User: What is the target?

Model: It is a carboxymuconolactone decarboxylase family protein from Pirellulales, possibly a single domain of it.

User: Here is the target sequence: MTAHLISKPRTSEAYCAMVVLELYLANCSIESSLRELIRLRVSQINGCANCIDMHWKDARAAGESEQRLYGLSAWQECPFYSERERMALNLAEHLTHLTDDGARESIHNQAREQFENQELDDLIWVIAAINAWNRYSIGSRKVPGDYHPGATTI

And the starting minibinder, 83 residues long: GPFNLTKEEFNAVARFIARKIAARHGAKEVRAMVDKYVDDDSLSMEEQKRLIRRGLRRWVKRKPGGDLNKVSVFVKVMLELVK

Here is the predicted structure of the unmutated complex.
Amino acid sequence: MTAHLISKPRTSEAYCAMVVLELYLANCSIESSLRELIRLRVSQINGCANCIDMHWKDARAAGESEQRLYGLSAWQECPFYSERERMALNLAEHLTHLTDDGARESIHNQAREQFENQELDDLIWVIAAINAWNRYSIGSRKVPGDYHPGATTI
Amino acid sequence: GPFNLTKEEFNAVARFIARKIAARHGAKEVRAMVDKYVDDDSLSMEEQKRLIRRGLRRWVKRKPGGDLNKVSVFVKVMLELVK
């Protein structure tokens, strides 16, 4: 496993701009548990190993159950998620794959059954942000494994 | 998600946001205060957070209007960073 491609990425202004978005999302209208489920599921879809590692660890540290995390890649077949969570996961699948097979309006209408206007806007930004982080992490060749939730580093 | 920033990363983000606050509000004193604390190698990150939080809240109170509801998103995200 090669880790040499990331020399000095995390103090650039572009990185800082992304952190500003995350600081907004930390207090947005979408609850933190749902944000982490979305982040983990989108990371699974995109195959982002580093983001998968971070987000299952963050979810567990915040009290998420192993059963819900282990079932997440097959969430459609699992009874472990609320209707609100299922609608958010469905939207996340659609916006990550971006396949338009004529279901786009139905998926958005279903989401509006569980999410008010501001909530839906915030949900879309959570989905967009994790997709961007997945691409950045993959493109930067980030190696998973060293992340520790809540740790203060030097 | 919650940020697990190194001190170097925290300093970079804090400087970045402080520049935006200064530009948006004409508040070069906020930038100067943040730079002073993040440039002080004797302070831990937690000490830096506390001092920035206190100074920024004091600055907000001294503005005409003195109301967090009237500050830009950059002030709000700085307060989240230093929480």

Where is the site?

Model: It centers on the target helix bearing Cys16, Val20 and Leu23, with the preceding loop, neighboring helices and the C-terminal tail. All structures and binding effects here are computed, not measured.

User: Binder loop residue Leu5 has no steady contact, while Phe16 in helix 1 packs against target Glu13, Cys16, Ala17 and Val20. Does changing leucine 5 to histidine and phenylalanine 16 to leucine improve complementarity?

Model: No, predicted binding worsens, so the starting design remains the incumbent, the best so far. His5 reaches target Val19, but Leu16 keeps only Cys16. Losing the ring's coverage may be the cost, though the changes come together.

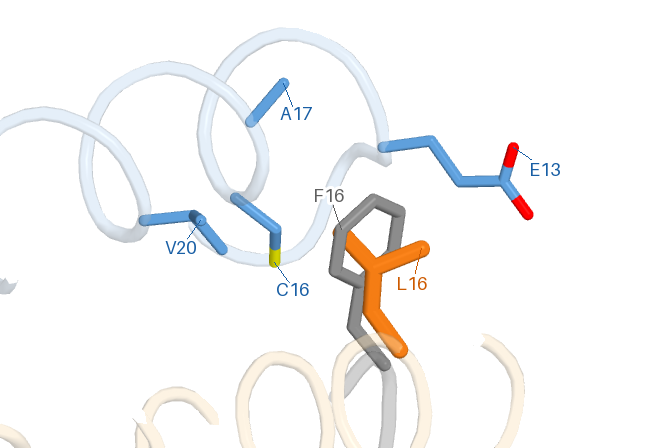
Binder phenylalanine 16 to leucine near target Glu13, Cys16, Ala17 and Val20, with the old side chain gray, the new orange and the target blue. Each close-up shows one of several predicted models, with close polar atoms joined by dashes; some don't hold up in repeat predictions, and the text doesn't count them.

User: In binder helix 1, Glu9 forms a salt bridge with target Arg10, and Val13 touches target Cys16 and Val19. Would glutamate 9 to tyrosine with valine 13 to leucine be an upgrade?

Model: No, a large predicted downgrade. Tyr9 lies against target Arg10 and Tyr15 without the salt bridge, and Leu13 keeps valine's partners. The binder shifts and its Leu81 leaves target Leu23, perhaps because of the added bulk.

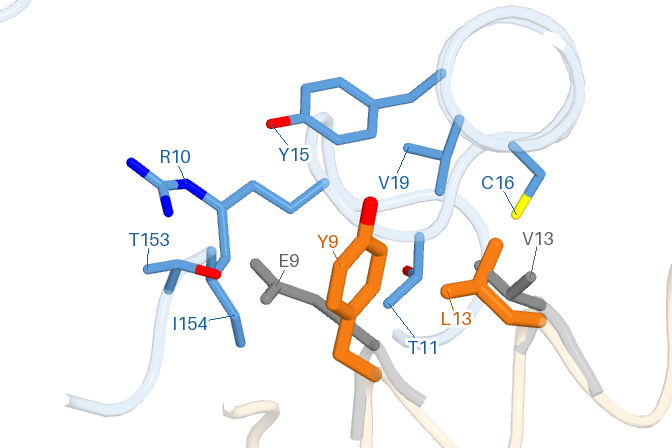
Binder glutamate 9 to tyrosine and valine 13 to leucine, near target Arg10, Tyr15, Cys16 and Val19.

User: The binder's Gly1 has no steady contact, and Glu9 pairs with target Arg10. Could glycine 1 to methionine plus glutamate 9 to aspartate boost binding?

Model: Yes, predicted binding rises, and this mutant becomes the incumbent. Met1 packs against target Met54 and Trp133, while Asp9 trades the salt bridge for a hydrogen bond to target Thr11 and contact with Tyr15. The new hydrophobic packing plausibly helps, but neither change is isolated.

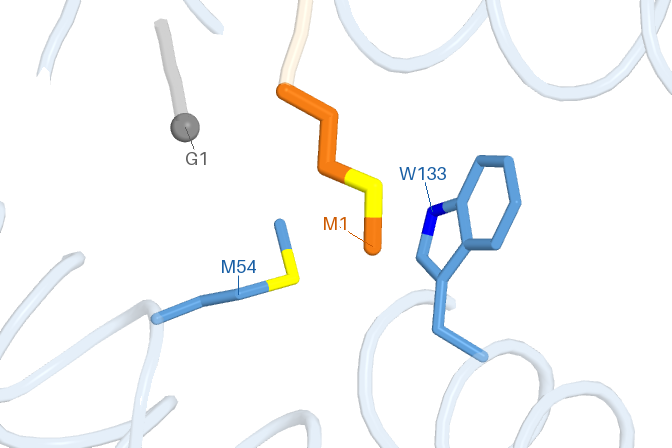
Binder glycine 1 to methionine beside target Met54 and Trp133, with the old binder overlaid on the new pose.

User: In this incumbent, neither loop residue Phe3 nor Glu46 in helix 3 steadily touches the target. Will phenylalanine 3 to tryptophan with glutamate 46 to aspartate bind worse?

Model: No, about equally in the prediction, so neither is kept. Trp3 reaches target Glu22, Met54 and His55, and Asp46 finds no partner. Extra contact need not bring a gain.

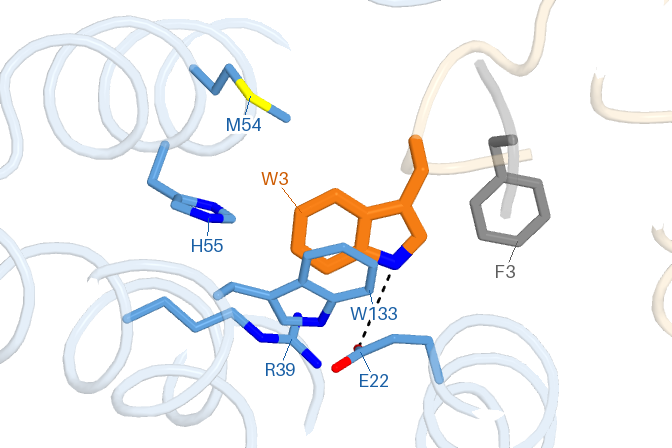
Binder phenylalanine 3 to tryptophan near target Glu22, Met54 and His55, with the old binder overlaid on the new pose.

User: Binder Met1 rests on target Met54 and Trp133. Should I prioritize methionine 1 to isoleucine?

Model: No particular reason; predicted binding is unchanged, and methionine stays. Ile1 keeps both partners, suggesting this patch accepts either hydrophobic shape.

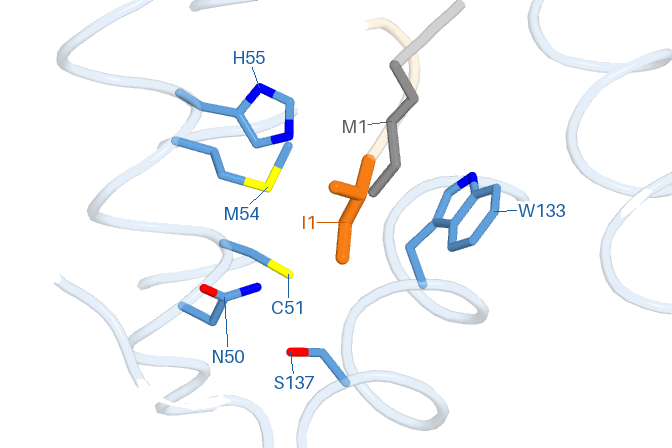
Binder methionine 1 to isoleucine beside target Met54 and Trp133, with the old binder overlaid on the new pose.

User: Binder Glu46 lacks a steady partner. Does glutamate 46 to glutamine improve the fit?

Model: No, computed binding is level, and glutamate stays. Gln46 also lacks a partner, so charge here seems unimportant. Binder Met1 gains target Glu22, and Pro2 gains Tyr15 and Trp133, without evident benefit.

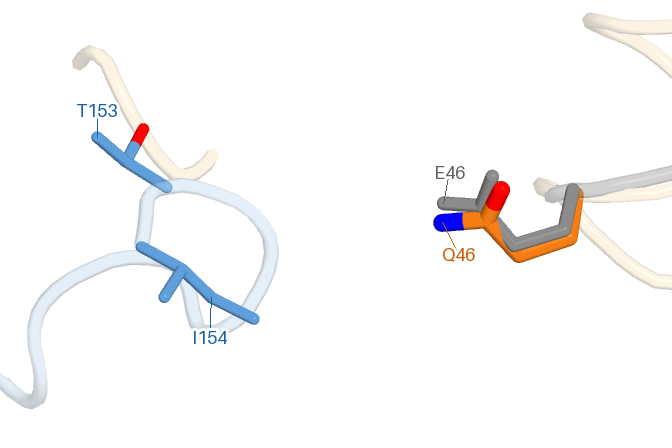
Binder glutamate 46 to glutamine, with target Thr153 and Ile154.

User: Leu81, in binder helix 4, packs against target Leu23. Suppose someone swapped leucine 81 to isoleucine. Is that an upgrade?

Model: No, a steep predicted downgrade, and the binder can no longer be placed reliably. Isoleucine branches closer to the backbone, which might disturb the helix or its fit against Leu23.

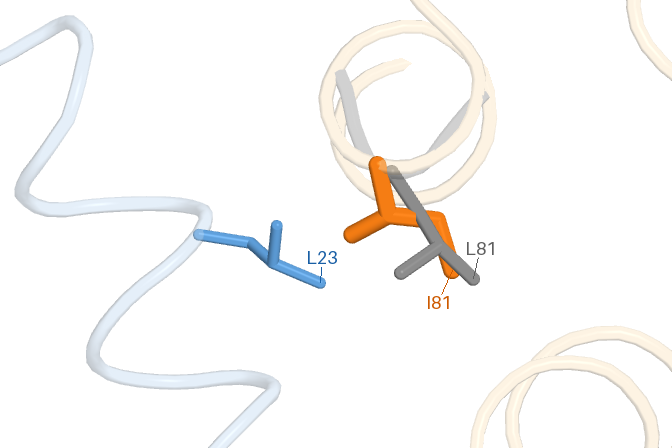
Binder leucine 81 to isoleucine beside target Leu23, with the mutant overlaid on the earlier pose.

User: Binder Phe3 has no lasting target contact. Could phenylalanine 3 to glycine boost binding?

Model: Yes, the prediction improves, making this the incumbent. Gly3 only grazes target Met54, Tyr147 and the tail's tip. However, binder Met1 gains target Glu22 and Arg39, and Pro2 gains Trp133. A smaller, more flexible residue probably lets the loop settle.

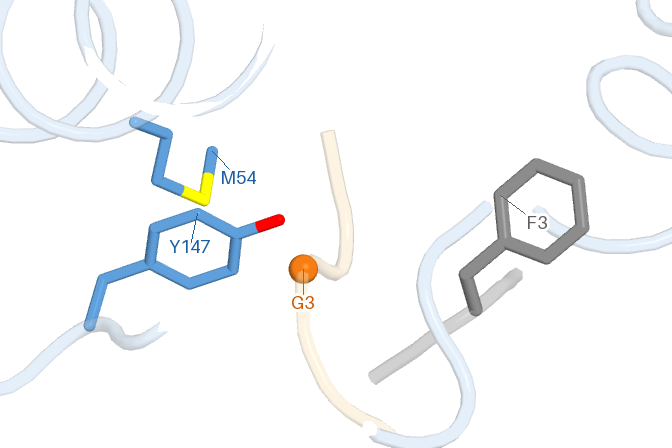
Binder phenylalanine 3 to glycine near target Met54 and Tyr147, with the old binder overlaid on the new pose.

User: Binder Arg57 in helix 3 has no steady contact, and Val77 in helix 4 touches target Val20, Leu23 and Tyr24. Will arginine 57 to lysine with valine 77 to alanine bind worse?

Model: No, it is predicted to bind better, and both changes enter the incumbent. Lys57 has no steady partner, and Ala77 keeps only Leu23. Alanine favors helices and might ease crowding, but the contacts don't explain the gain, and either change could be responsible.

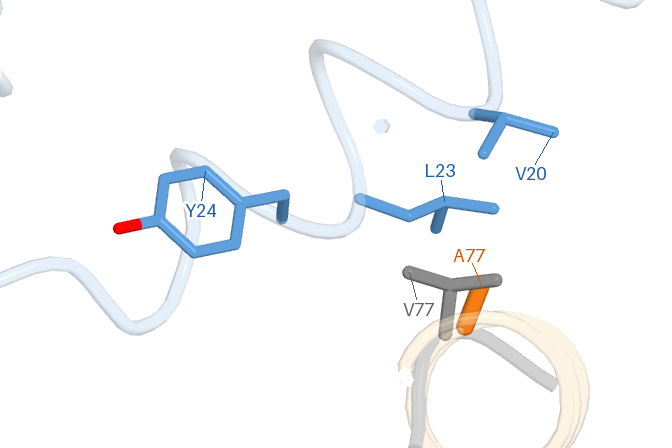
Binder valine 77 to alanine near target Val20, Leu23 and Tyr24.

User: Binder Asp9 hydrogen bonds to target Thr11. Should I prioritize aspartate 9 to glutamate?

Model: No particular reason; the prediction is level, so aspartate stays. Glu9 restores the salt bridge to target Arg10, while binder Asn4 and Leu5 lose some tail contacts. Either acid seems to serve, hinting that Met1 drove the earlier paired gain.

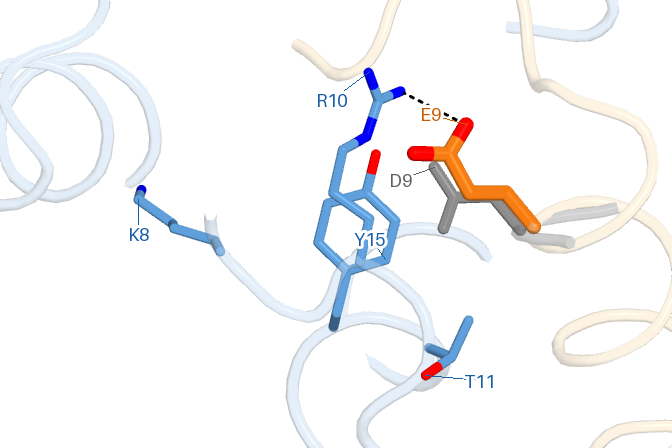
Binder aspartate 9 to glutamate near target Arg10 and Thr11.

User: Binder Leu5 now makes a backbone hydrogen bond with target Thr152 and touches Ile154, and Ala12 in helix 1 touches target Thr11. Does leucine 5 to isoleucine with alanine 12 to tyrosine improve complementarity?

Model: No, modelled binding worsens. Ile5 preserves leucine's contacts and Tyr12 adds target Cys16, but binder Val13 loses target Val19, and Phe16 loses Ala17. The tyrosine may wedge the helices apart, though it isn't tested alone.

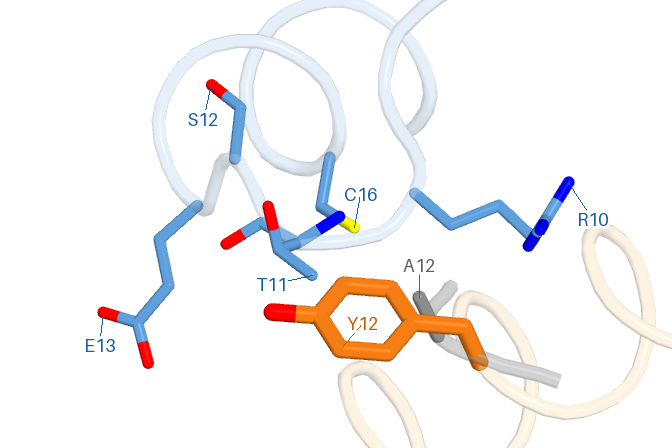
Binder alanine 12 to tyrosine near target Thr11 and Cys16.

User: Binder Asn4 touches target Tyr147 and hydrogen bonds to Thr152, Thr153 and the His148 backbone, while Leu5 holds target Thr152 and Ile154. Would asparagine 4 to phenylalanine with leucine 5 to glutamine be an upgrade?

Model: No, a predicted downgrade. Phe4 contacts target Val19, Thr152 and Ile154, with a backbone bond to Thr152, and Gln5 moves to Tyr147. Binder Asp9 and Val13 also lose contacts. A ring cannot replace asparagine's polar bonds, which may account for the drop.

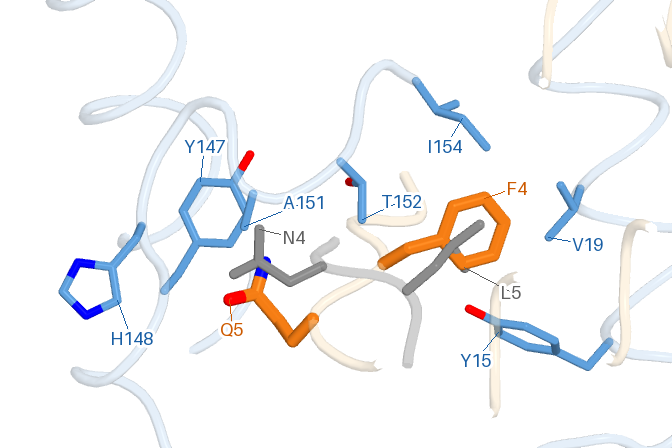
Binder asparagine 4 to phenylalanine and leucine 5 to glutamine, near target Val19, Tyr147, Thr152 and Ile154.

User: Binder Lys49 in helix 3 hydrogen bonds to the backbone of target Ala151, and Val73 in helix 4 has no steady contact. Could lysine 49 to glutamate plus valine 73 to aspartate boost binding?

Model: No, predicted binding falls sharply, with no dependable pose. Glutamate cannot donate that hydrogen bond, and aspartate could destabilize the binder's fold. Either might be responsible.

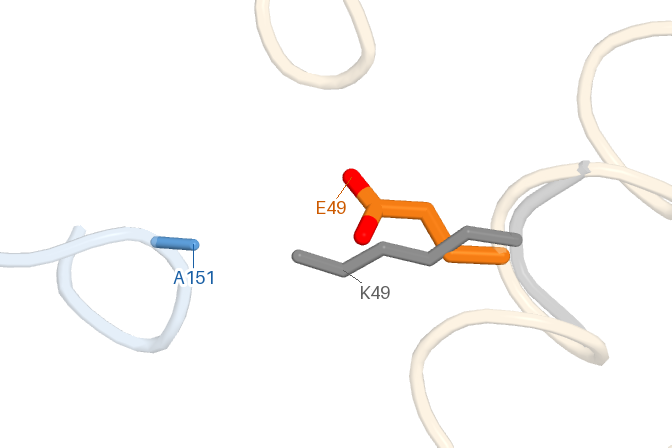
Binder lysine 49 to glutamate beside target Ala151, with the mutant overlaid on the earlier pose.

User: Binder Met1 now lies against target Glu22, Arg39, Met54 and His55, and Asp9 bonds to target Thr11. Will methionine 1 to glutamine with aspartate 9 to tyrosine bind worse?

Model: Yes, far worse in the prediction. Gln1 keeps only Arg39 and His55, and Tyr9 rests on target Arg10 and Tyr15 without the Thr11 bond. Binder Leu5 and Met45 also lose target Thr152. Giving up both a hydrophobic anchor and an acid plausibly loosens the interface.

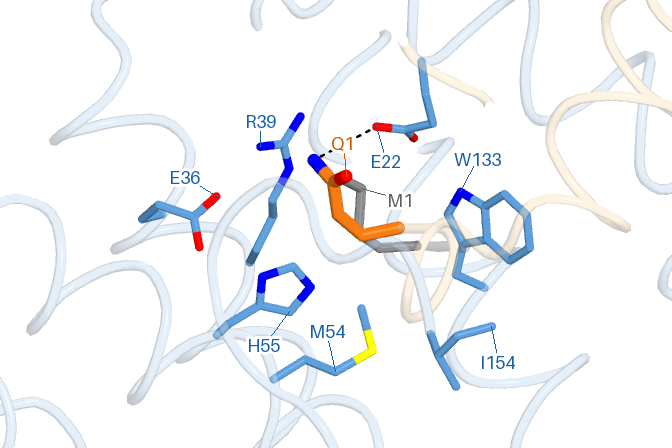
Binder methionine 1 to glutamine near target Glu22, Arg39, Met54 and His55.

User: Binder Val13 touches target Cys16 and Val19, and Phe16 covers target Glu13, Cys16, Ala17 and Val20. Should I prioritize valine 13 to alanine with phenylalanine 16 to valine?

Model: No, deprioritize it; predicted binding drops steeply, and the placement becomes uncertain. Shrinking both side chains probably strips too much packing from the target helix.

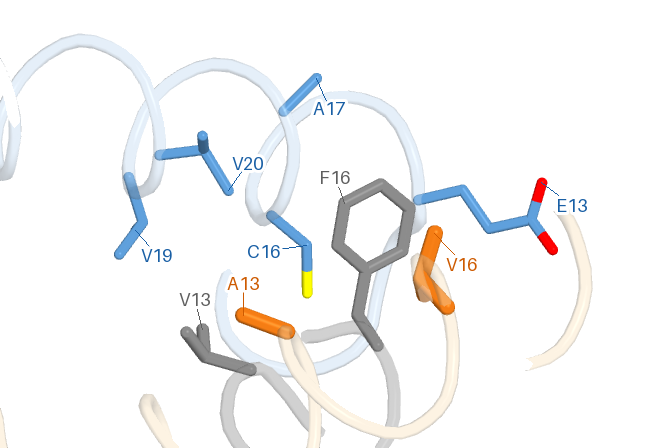
Binder valine 13 to alanine and phenylalanine 16 to valine, near target Cys16, Ala17, Val19 and Val20.

User: Binder Phe16 touches target Glu13 as well as that nonpolar patch. Does phenylalanine 16 to lysine improve complementarity?

Model: No, predicted binding worsens greatly. Lys16 forms a salt bridge with Glu13 and keeps target Cys16, but leaves Ala17 and Val20. The charge pair apparently cannot replace the ring's packing.

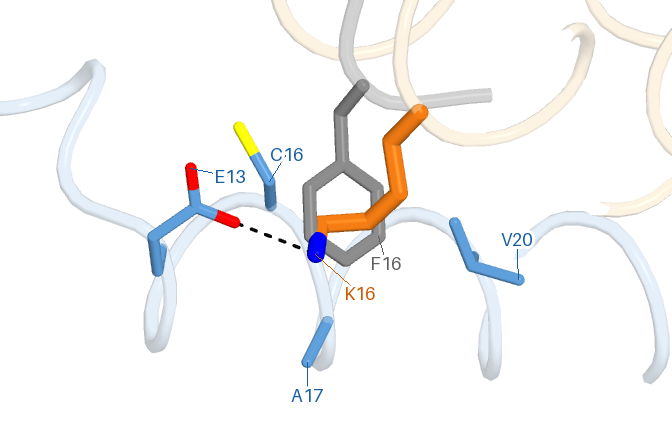
Binder phenylalanine 16 to lysine near target Glu13, Cys16, Ala17 and Val20.

User: With binder Phe16 spanning that same patch, would phenylalanine 16 to leucine alone be an upgrade?

Model: No, a large predicted downgrade. Leu16 reaches only target Cys16, and binder Asn4, Leu5 and Met45 lose tail contacts. Hydrophobicity alone seems insufficient without the ring's breadth.

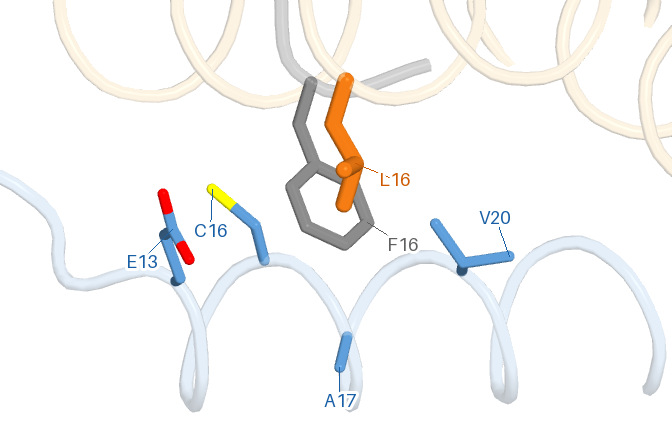
Binder phenylalanine 16 to leucine near target Glu13, Cys16, Ala17 and Val20.

User: Which design comes out best?

Model: The incumbent carrying Met1, Gly3, Asp9, Lys57 and Ala77. It is predicted to bind far better than the start, with a confidently modelled interface.

Its sequence is: MPGNLTKEDFNAVARFIARKIAARHGAKEVRAMVDKYVDDDSLSMEEQKRLIRRGLKRWVKRKPGGDLNKVSVFVKAMLELVK

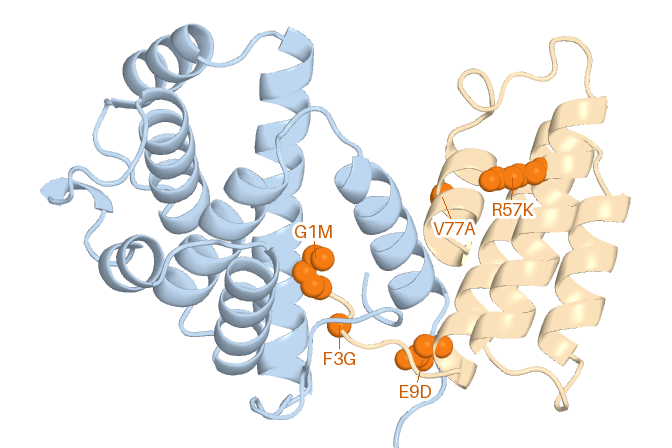
The whole final complex, with the target pale blue, the binder pale orange and side chains differing from the start as orange spheres.

User: What does this target want from a binder?

Model: Along the target helix, the predictions favor binder Phe16 over Ala17 and Val20, and Leu81 against Leu23. Compact Ala12, Val13 and Ala77 accompany them, though these are only tested in pairs of changes.

They also favor a hydrophobic binder residue 1 near target Met54, glycine at 3, and either acid at 9 facing target Arg10 or Thr11. Binder Asn4, the Leu5 backbone and Lys49 supply hydrogen bonds to the target's tail that appear worth keeping.

The clearest things to avoid are replacing the ring at binder position 16 with leucine or lysine, and putting isoleucine at 81. Paired changes also caution against tyrosine at 9 or 12, and against acids at 49 and 73 together.